# Designing a minibinder for a MarR family regulator

The target is a DNA-binding MarR family transcriptional regulator from Micrococcaceae: MSDLKLSVDSWESFFRAQVRVLQRLQRDPVFKKISIREYDVLYTLSNCPSGWVRLNELNRNVLLTQPSMSRLVERLEARGLIQRRAAEEDRRGVEIGLTQAGRELQKTIGREHAQDIHCLFSSSLSEQEMRELIRLSNKLEATANGTD

The starting design is a helical minibinder of 87 residues: QSAYELLQEIAYYAESGKPDEALDVLDEFIDEYGYAFAFSKEVSPESIELLEYIIEKLEENFGDDEHVQAYIEYLKSLLELAKAANQ

Here is the predicted structure of the unmutated complex.
Amino acid sequence: MSDLKLSVDSWESFFRAQVRVLQRLQRDPVFKKISIREYDVLYTLSNCPSGWVRLNELNRNVLLTQPSMSRLVERLEARGLIQRRAAEEDRRGVEIGLTQAGRELQKTIGREHAQDIHCLFSSSLSEQEMRELIRLSNKLEATANGTD
Amino acid sequence: QSAYELLQEIAYYAESGKPDEALDVLDEFIDEYGYAFAFSKEVSPESIELLEYIIEKLEENFGDDEHVQAYIEYLKSLLELAKAANQ
Repeated sequence: MSDLKLSVDSWESFFRAQVRVLQRLQRDPVFKKISIREYDVLYTLSNCPSGWVRLNELNRNVLLTQPSMSRLVERLEARGLIQRRAAEEDRRGVEIGLTQAGRELQKTIGREHAQDIHCLFSSSLSEQEMRELIRLSNKLEATANGTD
Repeated sequence: QSAYELLQEIAYYAESGKPDEALDVLDEFIDEYGYAFAFSKEVSPESIELLEYIIEKLEENFGDDEHVQAYIEYLKSLLELAKAANQ
């Protein structure tokens, strides 16, 4: 028997955990120079096979949501971590790519960030619980996306 | 800087006709607190009222700007969450 209260409680527990874990990670000293949301952009670009993505595609592929990808990209460009180029197929289109400084910073922060995630999760969850978390999260994500 | 102090700074720029500055501080608030604000001890009648004021001023003064609208939508979600979590 489905319990409406249990479903609502599950949603609230899941959401609160995500929000609290994210805040804990984003306050790590490794994010003193750039924020975790800025790092997410560098990481996403580092995984791009061509090295260049359109702004709307970048926004679709980042892990963390934010109100304005364009403002975030402007800040990263001003710091010399990303660069823009005109898209050849659409002259009004702009592509975003990492600079060498951006690539190096992504690697430096990424090593420490991965370790911080590991320490946080392994102190709270067993290996089996982490595997179950992945499984359950994938199920919910698939349902939320429908057939997309 | 506390969440309330950042919100006060956002409000100041929003009412002063300085949307870029308001959004810069709002980005800082999102990076430091984000939705975690809703579950923090900084939620109070005063901070709720300040959030409502910020939303009002951004809509009144800059509501035609689609970038500002994205931030208004974020703030409305935060406000709703903060009210629900602290009722």

The site is rich in arginine. Acidic side chains on binder helix 2 face the target's Arg27, Arg37, Arg71 and Arg75. Binder helix 3 lies along a target helix bearing Phe15, Arg16, Val19, Arg20 and Gln23, while binder helix 5 reaches from the target's Pro67 and Ser68 to its Phe15.

All structures and binding changes here come from a computational model, and none is measured. Each round mutates the parent sequence, meaning the best design so far.

## Round 1: L23W+E32S+H67L

Relative to the starting design, is L23W+E32S+H67L predicted to bind more tightly or more loosely?

Prediction: More loosely. Binder Ser32 keeps a backbone hydrogen bond to target Gln26 but loses glutamate's salt bridge to Arg27. Binder Trp23 rests against target Arg71, as leucine does, and Leu67 now joins it. Crowding around that arginine may be the cost, but the three effects cannot be separated.

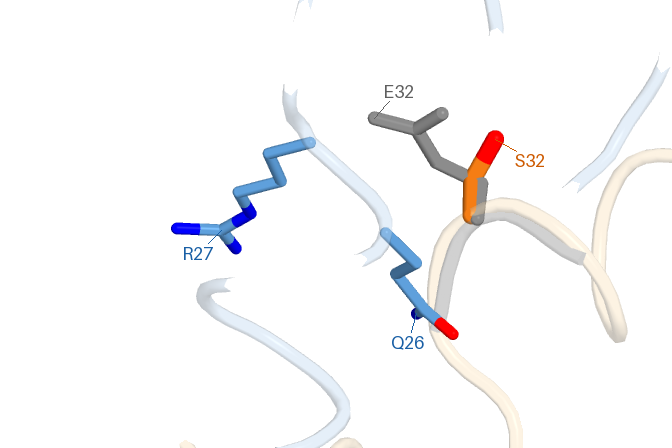
E32S beside target Gln26 and Arg27, with the old side chain gray, the new one orange and target residues blue. The close-ups each come from a single predicted structure, whose polar contacts are dashed; the discussion ignores those that don't recur across predictions.

## Round 2: L81D

Would L81D be expected to disrupt binding?

Prediction: Yes, binding weakens. Binder Leu81 leans on target Phe15, whereas aspartate finds no steady partner. Binder helix 3 also loses contacts with target Arg16, Val19 and Gln23. A small, charged group probably makes a poor neighbor for the aromatic ring.

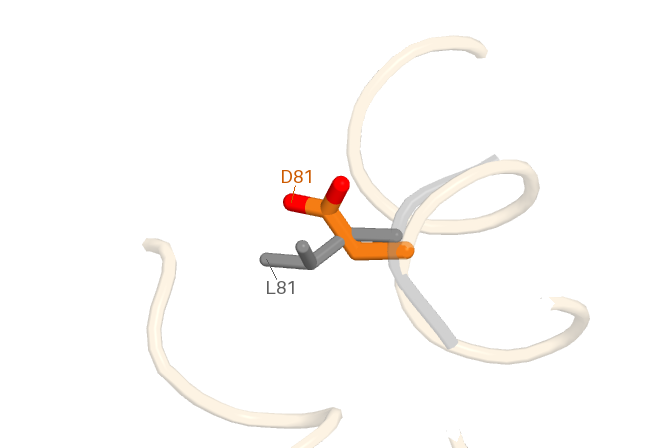
L81D, with the old binder laid onto the new pose and no target residue near enough to draw.

## Round 3: L23G+Y71R+L81F

Assume L23G+Y71R+L81F is introduced. Is binding predicted to drop?

Prediction: Yes, it drops. Binder Leu23 and Tyr71 both support target Arg71 in the parent sequence. Glycine removes one support, and the new arginine, though hydrogen-bonded to target Ser68, puts like charges together. Binder Asp27 also loses its salt bridge to target Arg71. Since binder Phe81 still meets target Phe15, the other two mutations are the likelier causes.

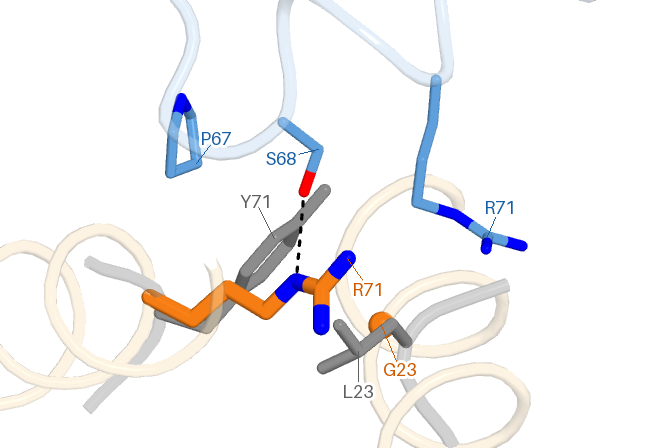
Y71R and L23G near target Pro67, Ser68 and Arg71.

## Round 4: E32S

Is E32S alone modelled as a tighter or a looser binder than the parent sequence?

Prediction: Neither; affinity is about the same, and the mutation is not kept. Binder Ser32 gives up the salt bridge to target Arg27 but makes backbone hydrogen bonds with Gln23, Gln26 and Arg27, which may compensate. This points toward L23W or H67L as the trouble in round 1.

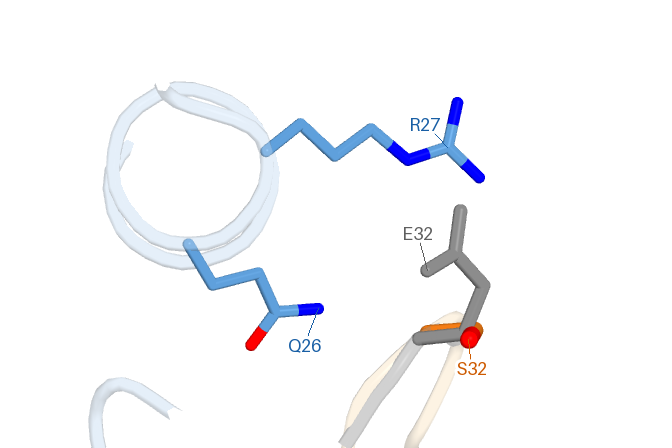
E32S beside target Gln26 and Arg27.

## Round 5: D24S+A36G+A70F

Would D24S+A36G+A70F disrupt the modelled binding?

Prediction: Yes, binding suffers. Binder Ser24 cannot replace aspartate's salt bridge to target Arg71, and Gly36 lacks the methyl group that meets target Gln23. Binder Phe70 touches target Pro67, as alanine does, but with much more bulk. Any of these could contribute.

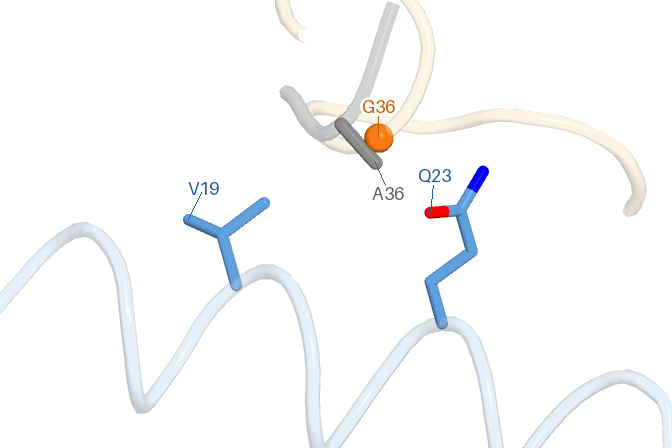
A36G opposite target Val19 and Gln23.

## Round 6: Y33P+Y71N+Y74Q

Suppose the binder carries Y33P+Y71N+Y74Q. Is binding predicted to fall?

Prediction: Yes, sharply. The variant cannot be placed reliably on the target, so its contacts are unknown. It lacks both tyrosine rings that cover target Pro67, and proline may distort binder helix 2 at position 33, where tyrosine only grazes the target.

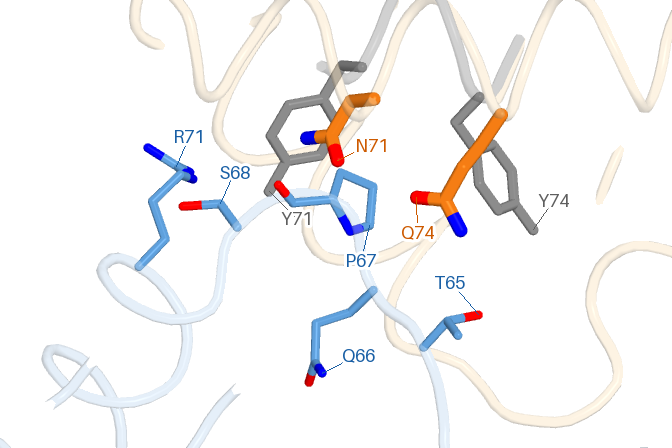
Y71N and Y74Q laid onto the earlier design's pose, near target Pro67, Ser68 and Arg71.

## Round 7: A36G+F39V+H67D

Compared with the parent sequence, is A36G+F39V+H67D expected to be tighter or looser?

Prediction: Neither; affinity roughly matches, and the parent sequence stays. Binder Val39 keeps target Phe15 and Val19 but loses Arg16 and Arg20, while Gly36 scarcely reaches the target. Binder Asp67 adds a hydrogen bond to target Ser68, so gains and losses may cancel.

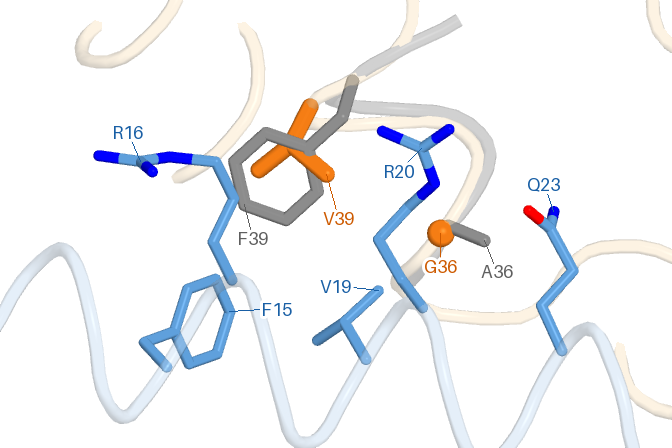
F39V and A36G along target Phe15, Arg16, Val19, Arg20 and Gln23.

## Round 8: D31S

Would D31S be expected to impair binding?

Prediction: Yes, binding is impaired. Binder Asp31 forms a salt bridge with target Arg37 and hydrogen bonds with Ser35 and, through backbone, Gln26. Serine merely brushes the latter two, suggesting that this spot needs aspartate's charge or reach.

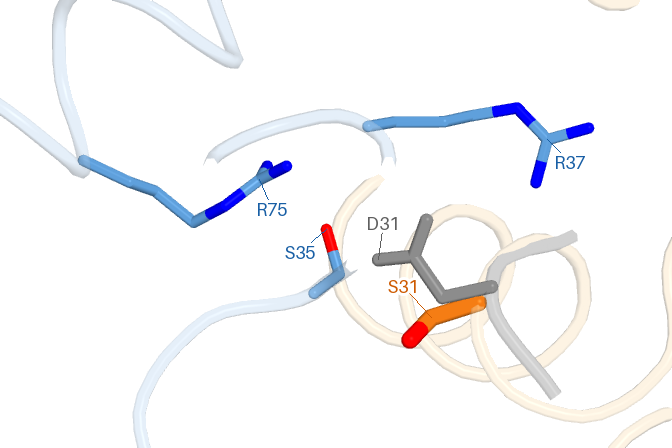
D31S near target Ser35, Arg37 and Arg75.

## Round 9: L23F+D31E+F39Y

Assume L23F+D31E+F39Y is introduced. Does computed binding drop?

Prediction: Yes, it declines. The larger side chains keep their main partners, including target Arg37 for binder Glu31. However, position 31 loses its backbone bond to target Gln26, and binder Asp27 and Ile30 lose packing against target Arg75 and Arg37, respectively. Added bulk may unsettle helix 2, though no single mutation can be blamed.

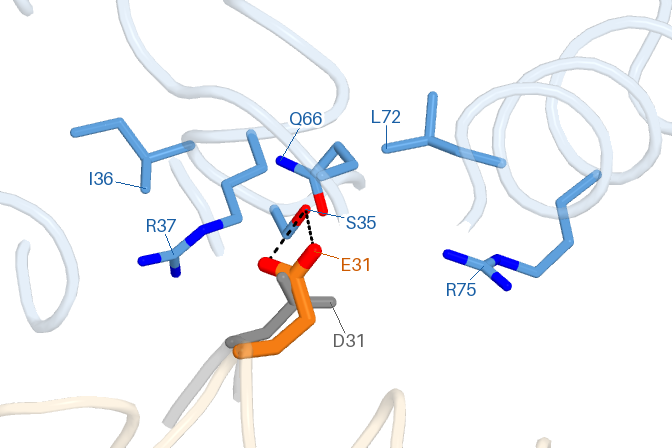
D31E among target residues including Ser35, Arg37 and Arg75.

## Round 10: A70G

Relative to the parent sequence, is A70G predicted to be tighter or looser?

Prediction: Tighter, and A70G is carried forward. Binder Gly70, in helix 5, has little contact left with target Pro67. Although a few other contacts fade, binder Asp27 gains a salt bridge to target Arg37, and binder Ile30 and Glu32 gain backbone bonds to target Gln26 and Gln23. Removing the methyl group may let helix 2 settle more favorably.

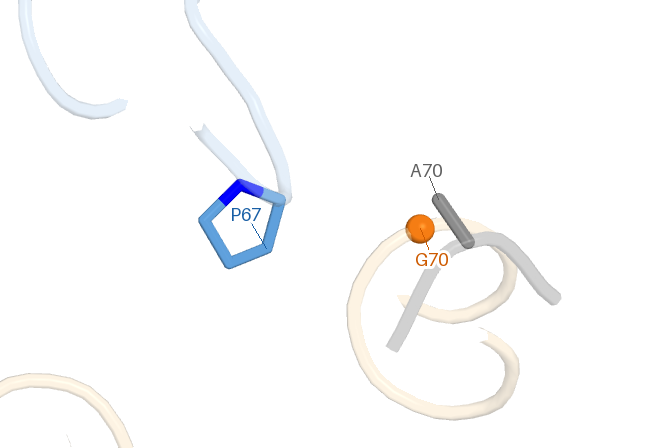
A70G beside target Pro67.

## Round 11: F39I+H67D+V68A

Would F39I+H67D+V68A disrupt the modelled binding?

Prediction: No, it enhances binding, and all three mutations join the parent sequence. Binder Ile39 trades target Phe15 for packing and a backbone bond with Arg20, keeping Arg16 and Val19. Binder Asp67 preserves histidine's hydrogen bonds to target Ser68 and Ser70 and brings a plausibly helpful negative charge near Arg71. Binder position 68 has no lasting target contact either way. The credit belongs to the set.

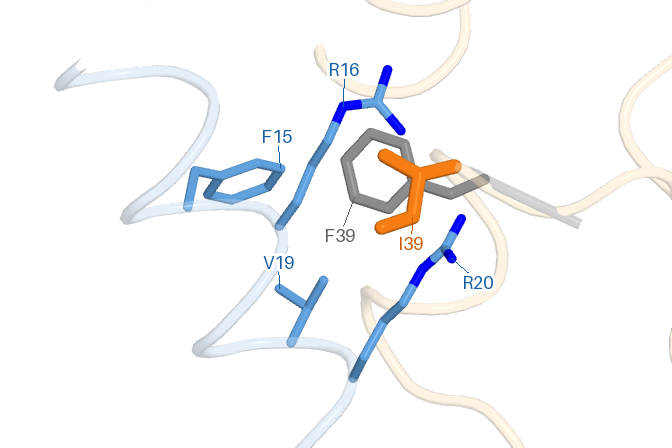
F39I against target Phe15, Arg16, Val19 and Arg20.

## Round 12: D27N

Suppose D27N is introduced. Is binding predicted to drop?

Prediction: Yes, it drops. Binder Asp27 forms salt bridges with target Arg37, Arg71 and Arg75, while asparagine manages only a hydrogen bond to Arg37. Binder Tyr71 also loses its hydrogen bond to target Arg71. Because the swap hardly changes size, charge is the likely explanation.

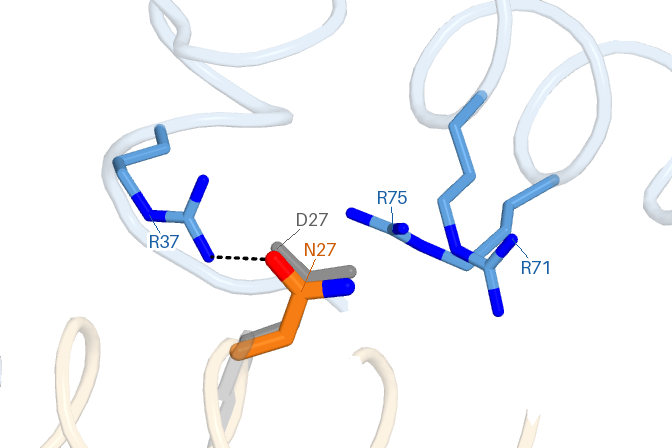
D27N among target Arg37, Arg71 and Arg75.

## Round 13: L23I+D31A+E32A

Is L23I+D31A+E32A modelled as tighter or looser than the parent sequence?

Prediction: Far looser. Binder Ile23 still meets target Arg71, but the alanines remove salt bridges to target Arg37 and Arg27, and binder Asp27 lets go of Arg37 too. The single mutations in rounds 4 and 8 suggest that losing binder Asp31 matters more than losing Glu32.

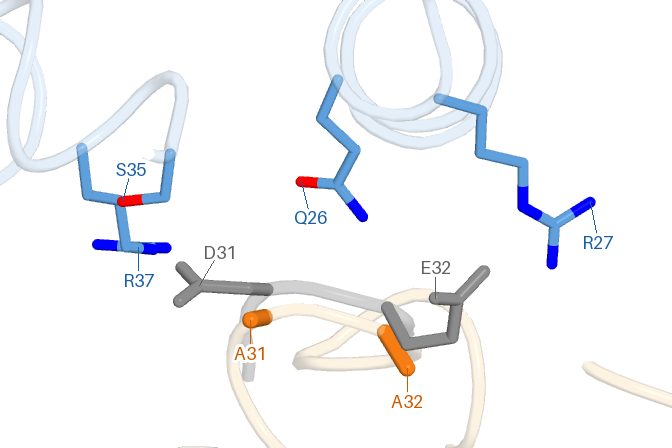
E32A and D31A near target Gln26, Arg27, Ser35 and Arg37.

## Round 14: L58F+A84H+A85F

Would L58F+A84H+A85F be expected to disrupt binding?

Prediction: No, binding strengthens, and this variant becomes the parent sequence. Neither alanine at the end of binder helix 5 holds the target. Now His84 hydrogen-bonds to target Glu12, and Phe85 lies against target Glu12, Phe15 and Arg16. The extended interface probably explains the gain, although binder Phe58, without steady target contact, could act indirectly.

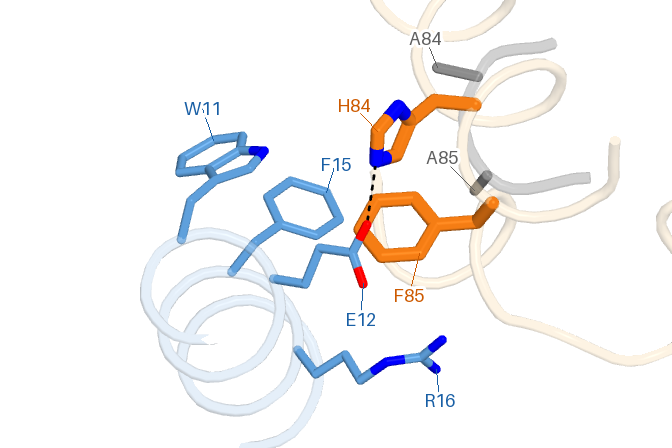
A85F and A84H beside target Trp11, Glu12, Phe15 and Arg16.

## Round 15: H84N

Assume H84N is introduced. Does computed binding fall?

Prediction: No, it stays about level, and the parent sequence keeps His84. Binder Asn84 loses the hydrogen bond to target Glu12 at little apparent cost. That makes binder Phe85 the likelier source of the previous gain.

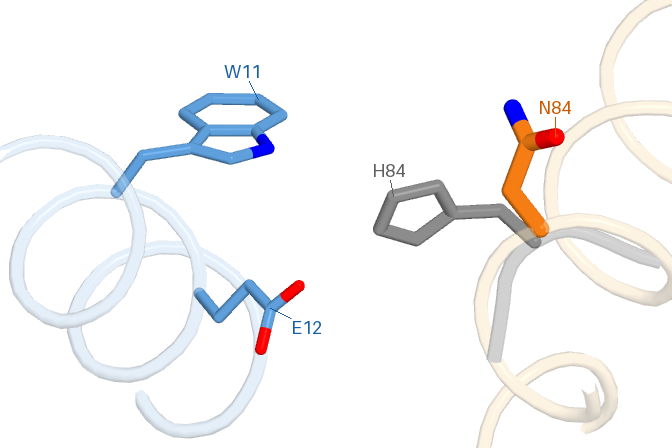
H84N near target Trp11 and Glu12.

## Round 16: A36G+I39L+G70S

Compared with the parent sequence, is A36G+I39L+G70S expected to be tighter or looser?

Prediction: Looser. Binder Leu39 keeps isoleucine's partners, but Gly36 largely releases target Val19 and Gln23. Binder Ser70 touches target Pro67 and bonds to its backbone, while the links from binder Asp27 to target Arg37 and binder Ile30 to target Gln26 vanish. Both first appear with A70G, so a side chain at position 70 may undo that fit.

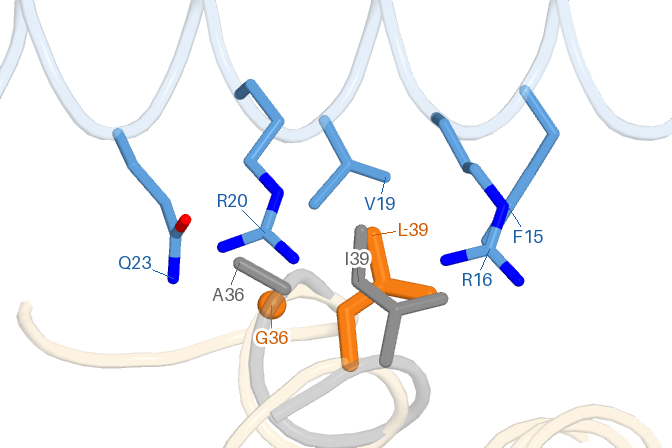
I39L and A36G along target Phe15, Arg16, Val19, Arg20 and Gln23.

## Round 17: E32K+A36L+Y71D

Would E32K+A36L+Y71D disrupt the modelled binding?

Prediction: Yes, binding weakens. Binder Asp71 gains a salt bridge to target Arg71 but forfeits tyrosine's broad packing, and binder Asp24 and Asp27 lose bridges to target Arg71 and Arg37, respectively. Binder Lys32 cannot pair with target Arg27, and Leu36 exchanges target Val19 for Arg20. The new charge pair apparently cannot repay the combined losses.

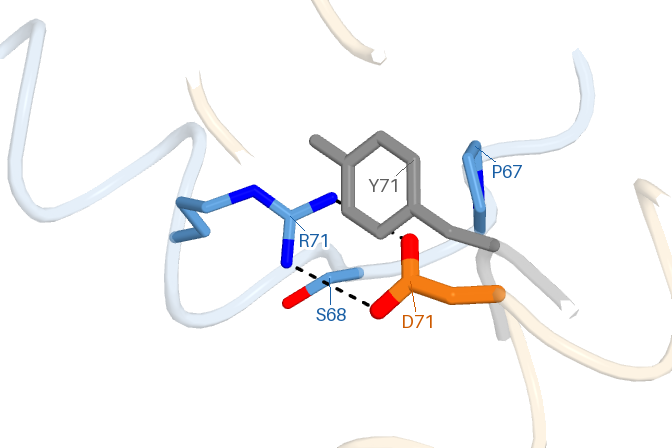
Y71D beside target Pro67, Ser68 and Arg71.

## Round 18: I39F+D67H+H84E

Suppose the binder carries I39F+D67H+H84E. Is binding predicted to drop?

Prediction: Yes, it drops. Binder Phe39 loses the backbone bond to target Arg20, while His67 keeps its hydrogen bonds but lacks aspartate's charge. Binder Glu84 sits near target Glu12, and binder Glu66 approaches target Glu74. Repulsion and the partial reversal of round 11 may both contribute.

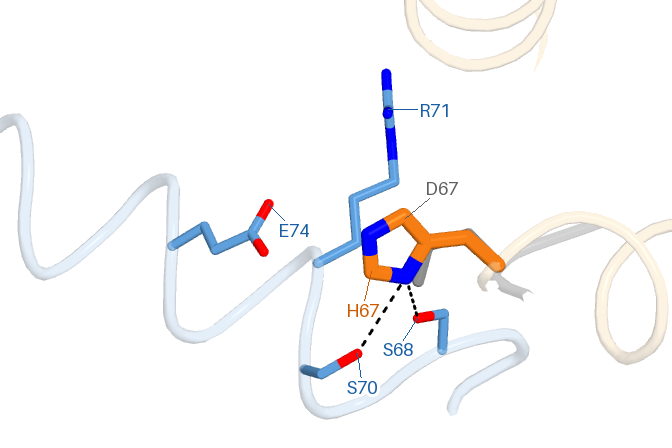
D67H near target Ser68, Ser70, Arg71 and Glu74.

## What the predictions favor

The best design comes from round 14. It carries F39I+L58F+H67D+V68A+A70G+A84H+A85F and is predicted to bind far better than the start, with a confidently modelled interface.

Its sequence is: QSAYELLQEIAYYAESGKPDEALDVLDEFIDEYGYAFAISKEVSPESIELLEYIIEKFEENFGDDEDAQGYIEYLKSLLELAKHFNQ

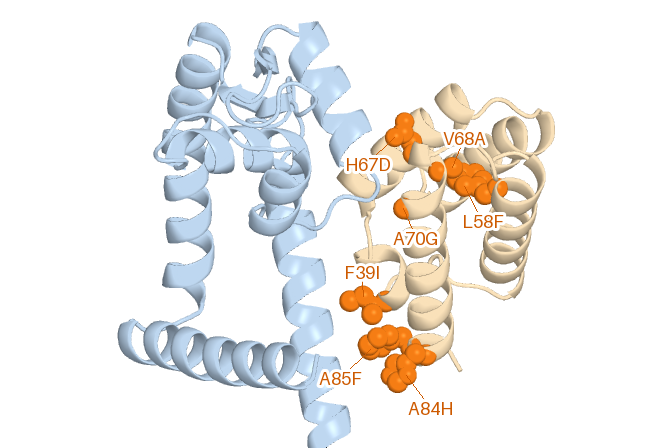
The final complex, with the target pale blue, the binder pale orange and side chains that differ from the start as orange spheres.

The predictions favor an acidic helix 2 facing the target's arginines. The evidence is clearest for binder Asp27 and Asp31. Binder Asp24 probably helps, while Glu32 can give way to serine.

They also favor nonpolar cover for the target's Phe15 and Val19 patch, supplied by binder Ala36, Ile39, Leu81 and Phe85, though only Leu81 is tested alone. Around target Pro67 and Ser68, the preferred binder combination is tyrosine at 71 and 74, a hydrogen-bonding aspartate at 67 and glycine at 70.

The models argue against neutralizing binder positions 27 or 31, or putting aspartate at 81. Less directly, they discourage removing the helix 5 tyrosines at 71 and 74, enlarging positions 23 or 70, and placing like charges beside target Arg71 or Glu12.